# Interface residues of a nanobody against a CHC2-type zinc finger protein from Xanthomonas

The target is the zinc finger CHC2-type domain-containing protein from Xanthomonas, shown as a sequence that may be one domain of it.

Target: MGKKFSNEQLEILRSIPLTDALDQLGLYWKADRDYKPRGAKEGKRYFVSMDEKVFELQVTGMKWFDMQTKKGGGGAIDLVMYLYDVDFVAAVKKLLHLPKKGL

Starting nanobody (VHH): QVQLVESGGGLVQAGGSLRLSCAASGYTPDILLMGWFRQAPGKEREGVAAMFFFVRLTLYADSVKGRFTISRDKGKNTVYLQMDSLKPEDTATYYCAALRLSGDDDLIFQWGQGTQVTVSS

This is the structural model for those sequences.
Amino acid sequence: MGKKFSNEQLEILRSIPLTDALDQLGLYWKADRDYKPRGAKEGKRYFVSMDEKVFELQVTGMKWFDMQTKKGGGGAIDLVMYLYDVDFVAAVKKLLHLPKKGL
Amino acid sequence: QVQLVESGGGLVQAGGSLRLSCAASGYTPDILLMGWFRQAPGKEREGVAAMFFFVRLTLYADSVKGRFTISRDKGKNTVYLQMDSLKPEDTATYYCAALRLSGDDDLIFQWGQGTQVTVSS
């Protein structure tokens, strides 16, 4: 983790909407229209395709939870770290400094 | 070497407007976002607005939404904060900030020196 950011600095990064992050990464995703969250919780389920894998994510606000691995996180940077198995700096670079294709 | 230079602060009456600017000088190809924070006496510094350079996203604190607007000159690393309908509660030192990559594997969240905004009744 090398650098320590203040809480408000981290909150700015966590405010990136999860689906905007997926779109920025060029990942196919689809909401599960038939998903019903258990209990009184509000939440949505998304399927995210990445190469040969499909991730099943439960999402409440900016929090996400992988239904298959039982791992979760808060915000888009954590999601990128999880999906690509990279550290914080690599995730920020991948999400926020992605070279554009098709110039 | 990046320097953040703020300008545009001052004294204004409630209901008035100010426009802050922040220019990032030096070699700046890897700025990921620029934004504004503020700190009133006795309070923690809080985020006000941010603009991301490589994604289409702007963020605002709830307390300023609808009154403040962040914008950017195209092709430049200069951002502006248009502050309308100012209230005495907006009185604070306003800091420009930038998140940038430094080399291949480091992130720097850099601050400007701040500019004072004072809103009188």

Structures and effects alike are computed, not measured: each sequence change is judged by how a structure prediction model scores the interface. Numbering runs sequentially along each chain as shown.

## CDR2, residue 54

The first variant swaps Phe54 to Gly in CDR2. In the starting design, which serves as the first running best, Phe54 lies against the target's His97. Tried Phe54 to Gly; binding to the target holds steady, per the model. Gly54 keeps only slight contact with target residues Gln24, Leu96 and Leu98. Elsewhere, binder Leu99 gains contact with target Leu13, while binder Asp106 loses its salt bridge to target Lys3. Glycine has no side chain, so the phenylalanine ring probably contributes little here. The starting design remains the running best.

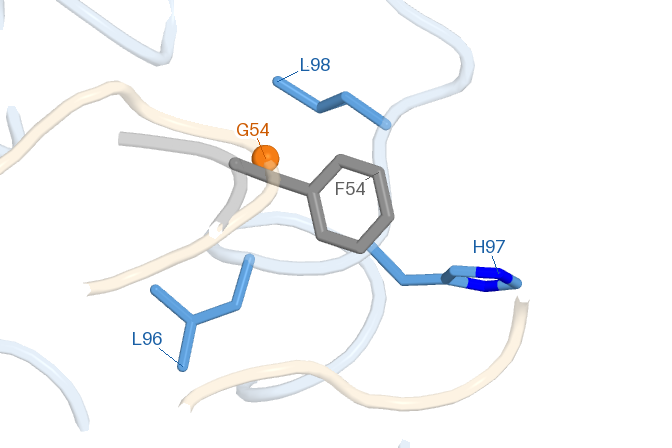
Close-up of Phe54 to Gly, with the old side chain gray, the new one orange and target residues Leu96, His97 and Leu98 blue. Dashes in these pictures mark polar contacts in a single prediction; a bond that most other predictions lack is treated as absent in the text.

The next variant swaps the same Phe54, again lying against target His97, to Tyr. Relative to the running best, Phe54 to Tyr is not predicted to alter the association with the target. Tyr54 still meets His97 and adds contacts with the target's Leu98 and Lys100, but the Asp106 salt bridge to Lys3 is again lost. The wider contact brings no predicted gain, which suggests a tolerant position. The swap is not kept.

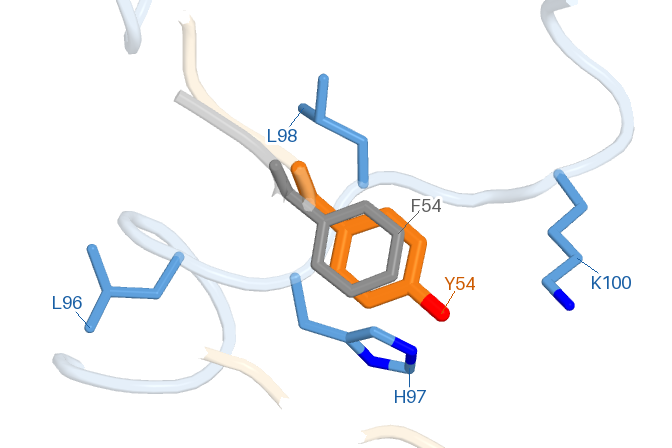
Close-up of Phe54 to Tyr, with target residues Leu96, His97, Leu98 and Lys100.

## CDR3 and the neighboring CDR1 loop

This variant combines Asp30 to Ser in CDR1 with Asp104 to Gly and Leu107 to Tyr in CDR3. In the running best, Asp30 hydrogen-bonds to target His97, the backbone of Asp104 hydrogen-bonds to target Lys93, and Leu107 sits among the target's Phe5, Phe88, Val89 and Val92. If all three swaps are applied to the binder, binding is expected to go down sharply. The model finds no reliable placement for the variant, so its new contacts cannot be read. Tyrosine's polar hydroxyl may suit Leu107's nonpolar surroundings poorly, but the three swaps are not separated. The running best is unchanged.

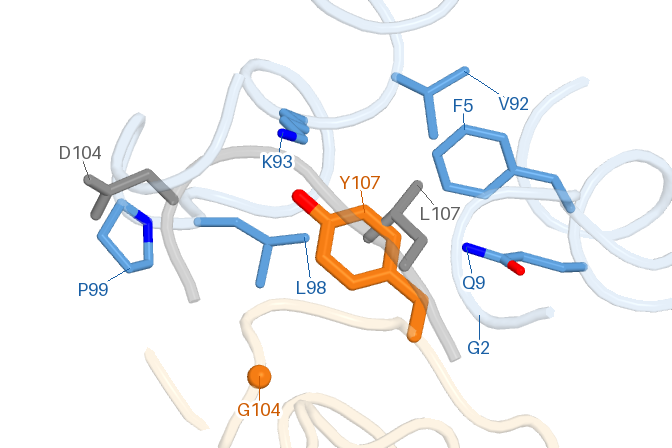
Close-up of Leu107 to Tyr and Asp104 to Gly, with target residues Gly2, Phe5, Gln9, Val92, Lys93, Leu98 and Pro99.

Two adjacent CDR3 swaps follow: Asp106 to Ala and Leu107 to Ala. Asp106 forms a salt bridge with target Lys3, and Leu107 touches Phe5, Phe88, Val89 and Val92. Tried Asp106 to Ala with Leu107 to Ala; binding to the target drops steeply, per the model. Again the binder has no trustworthy position on the target. Alanine removes the charge at 106 and much of the nonpolar surface at 107. Both Phe54 variants lose the same salt bridge at no predicted cost, so the smaller residue at 107 is the likelier problem, though this is not isolated. Neither swap is kept.

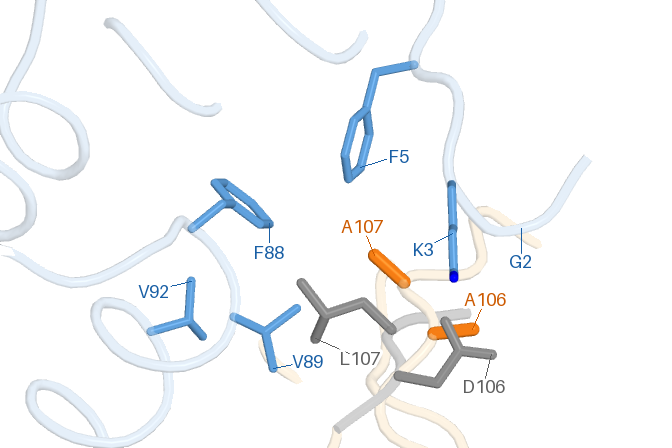
Close-up of Leu107 to Ala and Asp106 to Ala, with target residues Gly2, Lys3, Phe5, Phe88, Val89 and Val92.

The next variant carries Leu33 to Met in CDR1, and Leu101 to Lys and Phe109 to Ile in CDR3. Leu33 has only slight contact with target Ile12 and Leu13, Leu101 touches Lys93 and His97, and Phe109 covers Gln9. Relative to the running best, this trio is predicted to weaken the association with the target greatly. No dependable arrangement of the complex emerges. Lys101 would bring a positive charge toward the target's Lys93, a plausible source of repulsion, but the other swaps may contribute too. The running best stands.

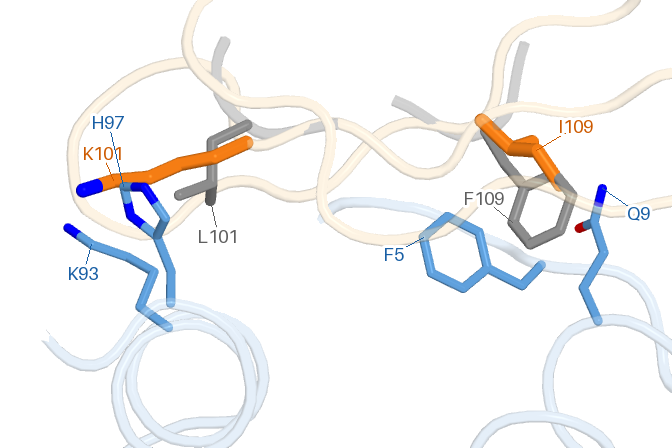
Close-up of Phe109 to Ile and Leu101 to Lys, with the variant laid onto the earlier design's pose and target residues Phe5, Gln9, Lys93 and His97.

Here Phe109 to Trp is tested alone in CDR3, where Phe109 covers target Gln9. If Phe109 to Trp is applied to the binder, binding is expected to go up. Trp109 meets both Gln9 and Ile12, and the whole pose shifts. Binder Leu32 now reaches target Val92, Phe52 reaches Ile12 and Phe54 reaches Ile16; contacts from Phe37 to Ile12, Phe52 to Leu96 and Phe54 to His97 are lost. Tryptophan's larger aromatic surface probably helps. The design with Trp109 becomes the running best.

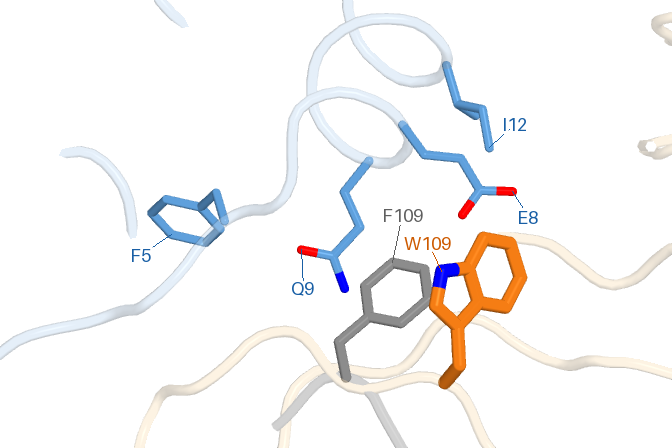
Close-up of Phe109 to Trp, with target residues Phe5, Glu8, Gln9 and Ile12.

## CDR1 and CDR2 against the target's helices

This variant pairs Asp30 to Ile in CDR1 with Leu57 to Ile in CDR2. In the shifted pose, Asp30 has only slight contact with target Leu96 and Leu98, while Leu57 lies against Ser15 and Pro17. Tried Asp30 to Ile with Leu57 to Ile; binding to the target drops, per the model. Ile30 has no steady partner, and Ile57 merely grazes Ile16 and Asp20. The pose moves again: Phe37 and Ala50 meet Ile12 and Phe52 meets Leu96, but Leu32 leaves Val92, Phe52 leaves Ile12 and Phe54 leaves Ile16. Isoleucine is as nonpolar as leucine but shaped differently, which may cost contact at 57. Neither swap is kept.

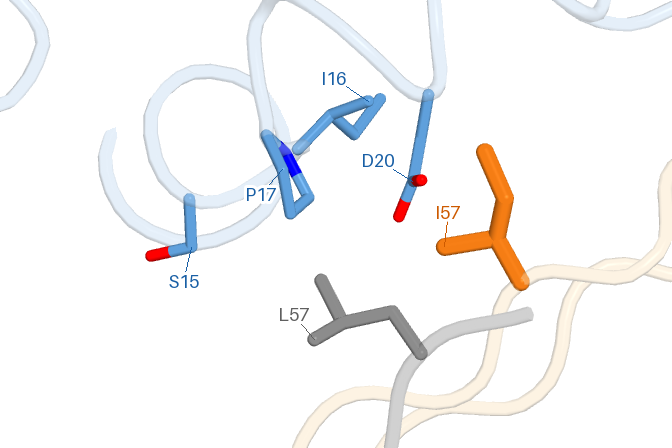
Close-up of Leu57 to Ile, with target residues Ser15, Ile16, Pro17 and Asp20.

Next come Leu32 to Trp in CDR1 and Leu59 to Gly in CDR2. Leu32 touches target Val92 and Leu96; Leu59 touches Ser15. Relative to the running best, the pair is predicted to weaken the association with the target greatly. Trp32 contacts only Leu98, and Gly59 is left with faint contact to Ile12 and Ser15. The pose shifts, with Phe37 gaining Gln9 and Ile12 and Phe52 trading Ile12 for Leu96, while Phe54 loses Ile16 and Gln24. Tryptophan may be too bulky at 32, and glycine offers no side chain at 59; the two effects are not separated. The running best is unchanged.

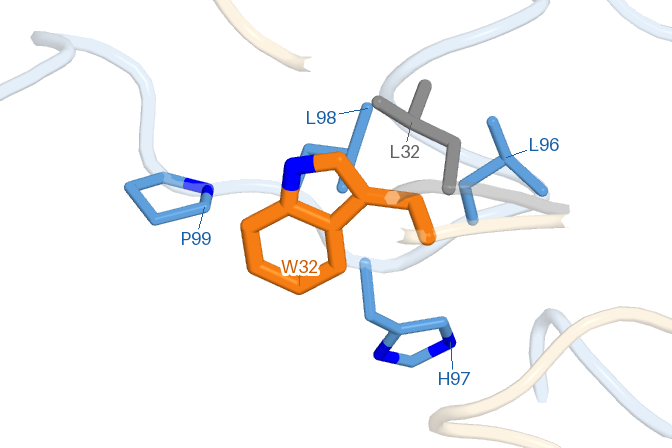
Close-up of Leu32 to Trp, with the old binder laid onto the new pose and target residues Leu96, His97, Leu98 and Pro99.

The next pair is Asp30 to Asn in CDR1 and Phe52 to Leu in CDR2. Asp30 still has only slight contact with Leu96 and Leu98, and Phe52 lies against the target's Ile12 and Ile16. If both swaps are applied to the binder, binding is expected to go down. Asn30 finds no steady partner, while Leu52 meets Ile16 and Leu96. In the shifted pose, Leu32 trades Val92 for His97, Phe37 and Ala50 gain Ile12, and Phe54 loses Ile16 and Gln24. Leucine's smaller, ring-free side chain may fill the site at 52 less well, though Asn30 could also matter. Neither swap is carried forward.

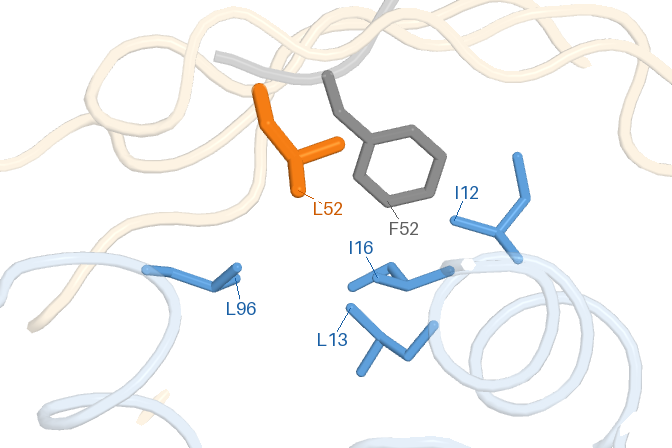
Close-up of Phe52 to Leu, with target residues Ile12, Leu13, Ile16 and Leu96.

This variant joins Leu33 to Val in CDR1, Phe52 to Glu in CDR2 and Leu107 to Tyr in CDR3. Leu33 touches target Ile12; Phe52 touches Ile12 and Ile16; Leu107 touches Phe5 and Phe88, and its backbone hydrogen-bonds to Gln9. Tried all three swaps together; binding to the target falls steeply, per the model. The predicted complex is too uncertain to give new contacts. Glu52 would put a negative charge beside two nonpolar isoleucines, a likely penalty, but the swaps cannot be ranked. The running best stays as it is.

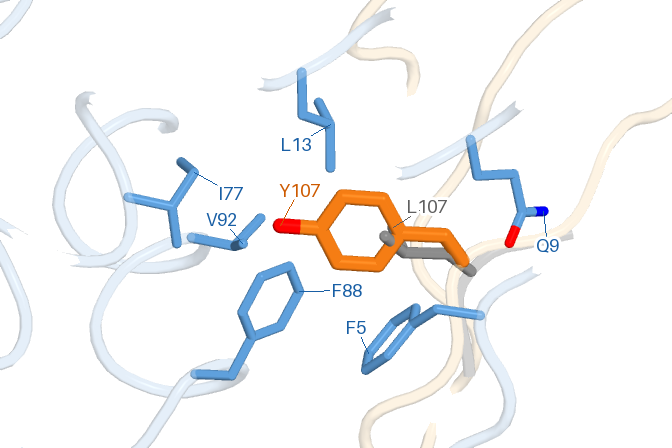
Close-up of Leu107 to Tyr, with the variant laid onto the earlier design's pose and target residues Phe5, Gln9, Leu13, Ile77, Phe88 and Val92.

## CDR2 residues 54 and 55, with CDR3

Two neighboring CDR2 swaps come next: Phe54 to Leu and Val55 to Met. Phe54 now touches target Ile16, Gln24, Leu95 and Leu96, and Val55 touches Ile16 and Asp20. Relative to the running best, the pair is predicted to strengthen the association with the target. Leu54 meets Gln24, Leu96, His97 and Leu98, while Met55 keeps Ile16 and Asp20 and adds Gln24, Leu95 and Leu96. The pose shifts: Asp30 hydrogen-bonds to His97, Leu32 trades Val92 for His97, and Phe37 gains Ile12, while Leu57 loses Ser15 and Leu99 loses Gln9. Methionine's longer nonpolar chain plausibly explains the wider reach at 55, but credit is shared. Both swaps enter the running best.

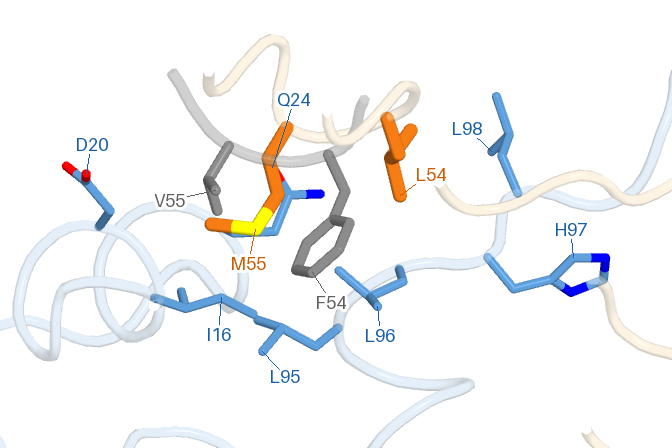
Close-up of Phe54 to Leu and Val55 to Met, with target residues Ile16, Asp20, Gln24, Leu95, Leu96, His97 and Leu98.

The next variant swaps Met55 to Ile in CDR2 and Trp109 to Phe in CDR3. Met55 has the five target contacts just described, and Trp109 touches Phe5 and Gln9. If both swaps are applied to the binder, binding is expected to go down. Ile55 keeps only Gln24 and Leu96, whereas Phe109 retains both of tryptophan's partners. Also lost are Phe52's contact with Ile12, Leu54's with Gln24, and the hydrogen bond from Asp104's backbone to Lys93. The shorter isoleucine probably reaches less of the target, though Phe109 is not cleared. Met55 and Trp109 stay.

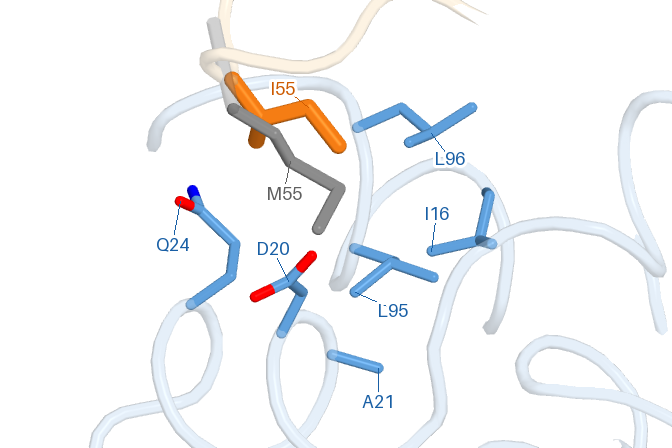
Close-up of Met55 to Ile, with target residues Ile16, Asp20, Ala21, Gln24, Leu95 and Leu96.

In CDR3, this variant pairs Leu101 to Val with Ser102 to Asp. Leu101 touches target Lys93 and His97; Ser102 has no steady target contact. Tried Leu101 to Val with Ser102 to Asp; binding to the target holds steady, per the model. Val101 keeps both partners, and Asp102 still has none. The backbone hydrogen bond to Lys93 passes from Asp104 to Asp105, and Leu107 loses Phe88. Valine is smaller but still nonpolar, which may be enough at 101. The pair is not carried forward.

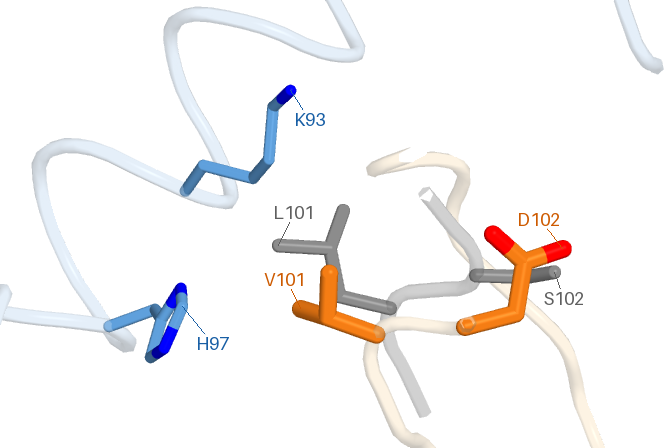
Close-up of Leu101 to Val and Ser102 to Asp, with target residues Lys93 and His97.

Three swaps follow: Tyr27 to Val in CDR1, Leu57 to Tyr in CDR2 and Trp109 to Lys in CDR3. Tyr27 has no steady target contact, Leu57 touches Ile16 and Pro17, and Trp109 touches Phe5 and Gln9. Relative to the running best, the trio is predicted to weaken the association with the target greatly. The model cannot place this binder with confidence. Lys109 replaces an aromatic ring with a charged chain beside the target's Phe5, a probable mismatch, although Tyr57 may also hurt. None of the swaps is kept.

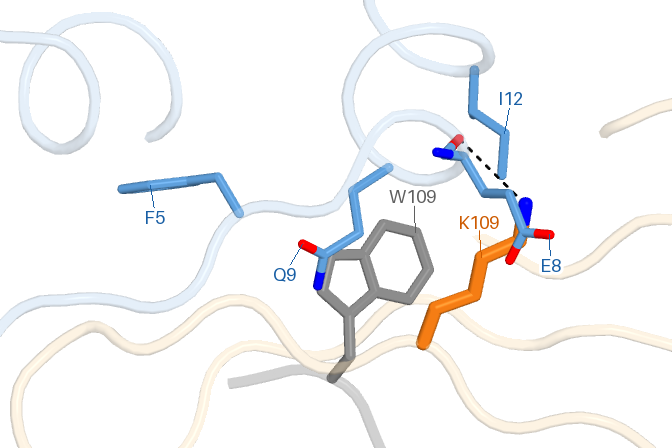
Close-up of Trp109 to Lys, with target residues Phe5, Glu8, Gln9 and Ile12.

This variant swaps Leu54 to Met in CDR2, and Ile108 to Val and Trp109 to Phe in CDR3. Leu54 touches target Gln24, Leu96, His97 and Leu98; Ile108 has no steady target contact; Trp109 touches Phe5 and Gln9. If the three swaps are applied to the binder, binding is expected to go up. Met54 gives up Gln24 but gains Pro99, and Val108 remains without a partner. Phe109 keeps Phe5 and Gln9 and adds a backbone hydrogen bond to Gln9, while framework Trp111 gains Glu8. Methionine's flexible nonpolar chain may suit 54, but no swap can claim the gain. All three join the running best.

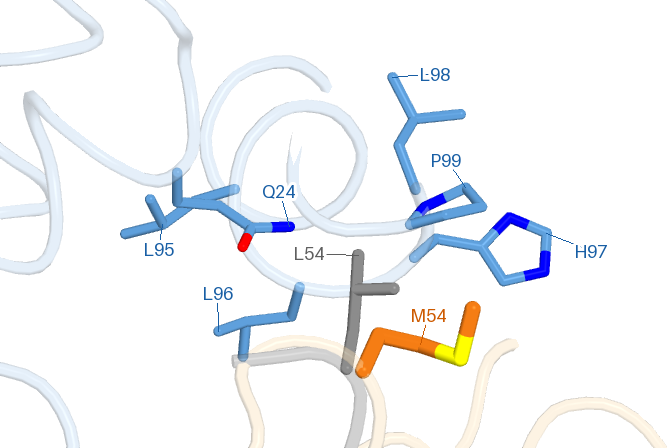
Close-up of Leu54 to Met, with target residues Gln24, Leu95, Leu96, His97, Leu98 and Pro99.

## CDR2 and CDR3 around residues 52 to 59 and 107 to 109

Here Arg56 to Asn in CDR2 accompanies Leu107 to Met in CDR3. Arg56 touches target Leu103, and Leu107 touches Phe5, Phe88, Val89 and Val92. Tried Arg56 to Asn with Leu107 to Met; binding to the target drops steeply, per the model. Asn56 has no steady contact, and Met107 loses Val89. Leu33 gains Ile12, Met54's backbone hydrogen-bonds to Gln24, and Leu99 trades Phe5 for Gln9, but Met54 loses His97 and Phe109 loses Phe5. Asparagine is probably too short to replace arginine's contact; even so, the listed changes do not fully explain so large a fall. Arg56 and Leu107 stay.

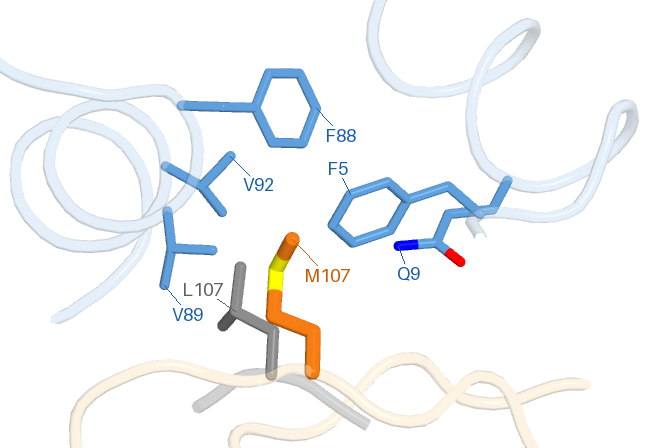
Close-up of Leu107 to Met, with target residues Phe5, Gln9, Phe88, Val89 and Val92.

Leu59 to Arg is tested alone in CDR2, where Leu59 touches target Ser15. Relative to the running best, Leu59 to Arg is not predicted to alter the association with the target. The Arg59 side chain hydrogen-bonds to the backbone of Ser15 and also touches Pro17, while Phe109's backbone loses its hydrogen bond to Gln9. The polar gain and loss may roughly cancel. Leu59 is retained.

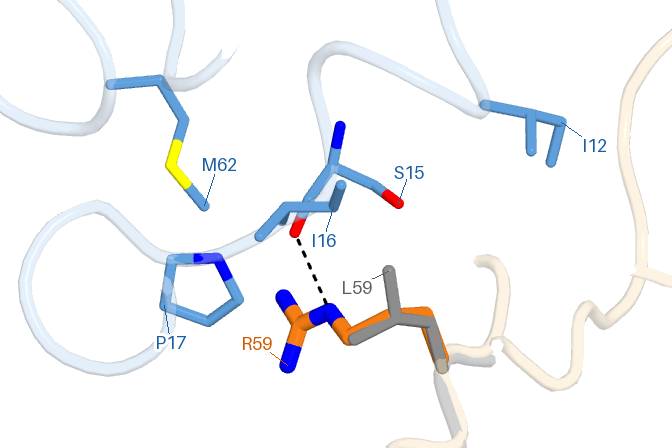
Close-up of Leu59 to Arg, with target residues Ile12, Ser15, Ile16, Pro17 and Met62.

The next variant swaps Leu57 to Val in CDR2 and Phe109 to Thr in CDR3. Leu57 touches target Ile16; Phe109 touches Phe5 and Gln9 and hydrogen-bonds to Gln9 through its backbone. If both swaps are applied to the binder, binding is expected to go down sharply. Val57 meets Asp20 instead of Ile16, and Thr109 keeps only a hydrogen bond to Gln9. Leu33 gains Ile12, Met54's backbone bonds to Gln24 and Leu99 gains Gln9, but Met54 loses Leu96 and His97 and Met55 loses Asp20. Small, polar threonine has no ring to offer Phe5, a likely part of the loss. Neither swap is kept.

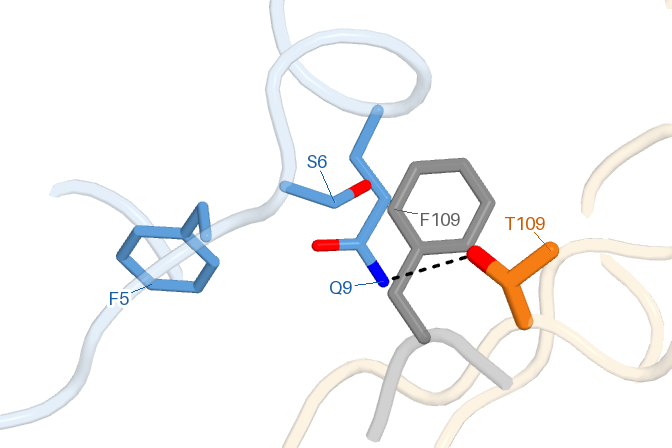
Close-up of Phe109 to Thr, with target residues Phe5, Ser6 and Gln9.

This variant pairs Phe52 to Trp in CDR2 with Leu107 to Ser in CDR3. Phe52 touches target Ile16 and Leu96, and Leu107 touches Phe5, Phe88, Val89 and Val92. Tried Phe52 to Trp with Leu107 to Ser; binding to the target falls steeply, per the model. No credible pose is available to show what replaces the old contacts. Serine is small and polar where the target is nonpolar, a probable penalty, while Trp52 may be too large; the pair leaves this open. The running best is unchanged.

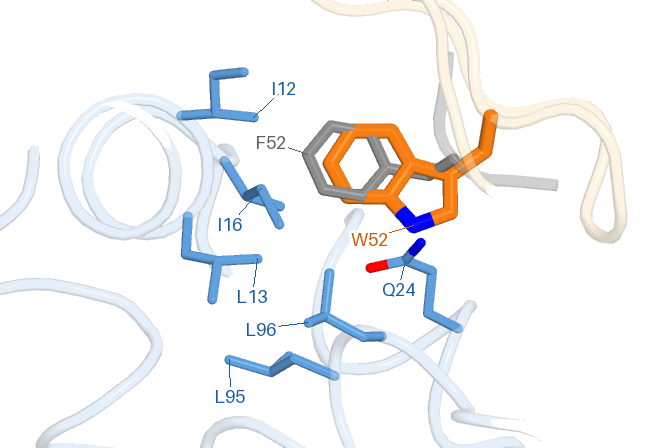
Close-up of Phe52 to Trp, with target residues Ile12, Leu13, Ile16, Gln24, Leu95 and Leu96.

The running best at this point is the overall best, predicted to bind far better than the starting design. It differs from the start by Met54, Met55 and Val108; residue 109 is Phe once more.

Best design: QVQLVESGGGLVQAGGSLRLSCAASGYTPDILLMGWFRQAPGKEREGVAAMFFMMRLTLYADSVKGRFTISRDKGKNTVYLQMDSLKPEDTATYYCAALRLSGDDDLVFQWGQGTQVTVSS

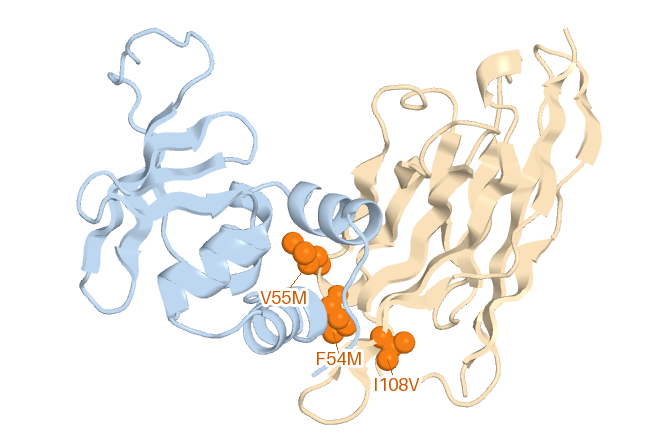
The whole final complex, with the target pale blue, the binder pale orange and the side chains that differ from the start as orange spheres.

## What this target wants from a binder

The predictions favor a largely nonpolar binder surface. In CDR3, Leu107 faces target Phe5, Phe88, Val89 and Val92; every variant with Tyr, Ala, Met or Ser there falls sharply, though always alongside other swaps. Residue 109 favors an aromatic side chain near Phe5 and Gln9. Phe and Trp each appear in improved designs, so the choice between them depends on context, while variants with Ile, Lys or Thr fare badly. At 101, Leu or Val appears acceptable, and Lys near the target's Lys93 is best avoided.

In CDR2, Phe52 meets Ile16 and Leu96, and variants with Leu, Glu or Trp all decline. Residue 54 is tolerant, with Met in the best design. Met at 55 reaches widely across Ile16, Asp20, Gln24, Leu95 and Leu96, and is favored over the shorter Val and Ile, though never tested alone. Leu57 is worth keeping, since variants with Ile, Tyr or Val lose ground. Leu59 can become Arg without predicted cost, while Gly there is doubtful.

In CDR1, keeping Asp30 and Leu32 near His97 is the safer course, as is keeping Arg56 of CDR2 against Leu103; the evidence for all three comes only from combined swaps. The salt bridge from Asp106 to Lys3 looks dispensable. Above all, the predictions advise against placing polar, charged or undersized side chains at 107 and 109.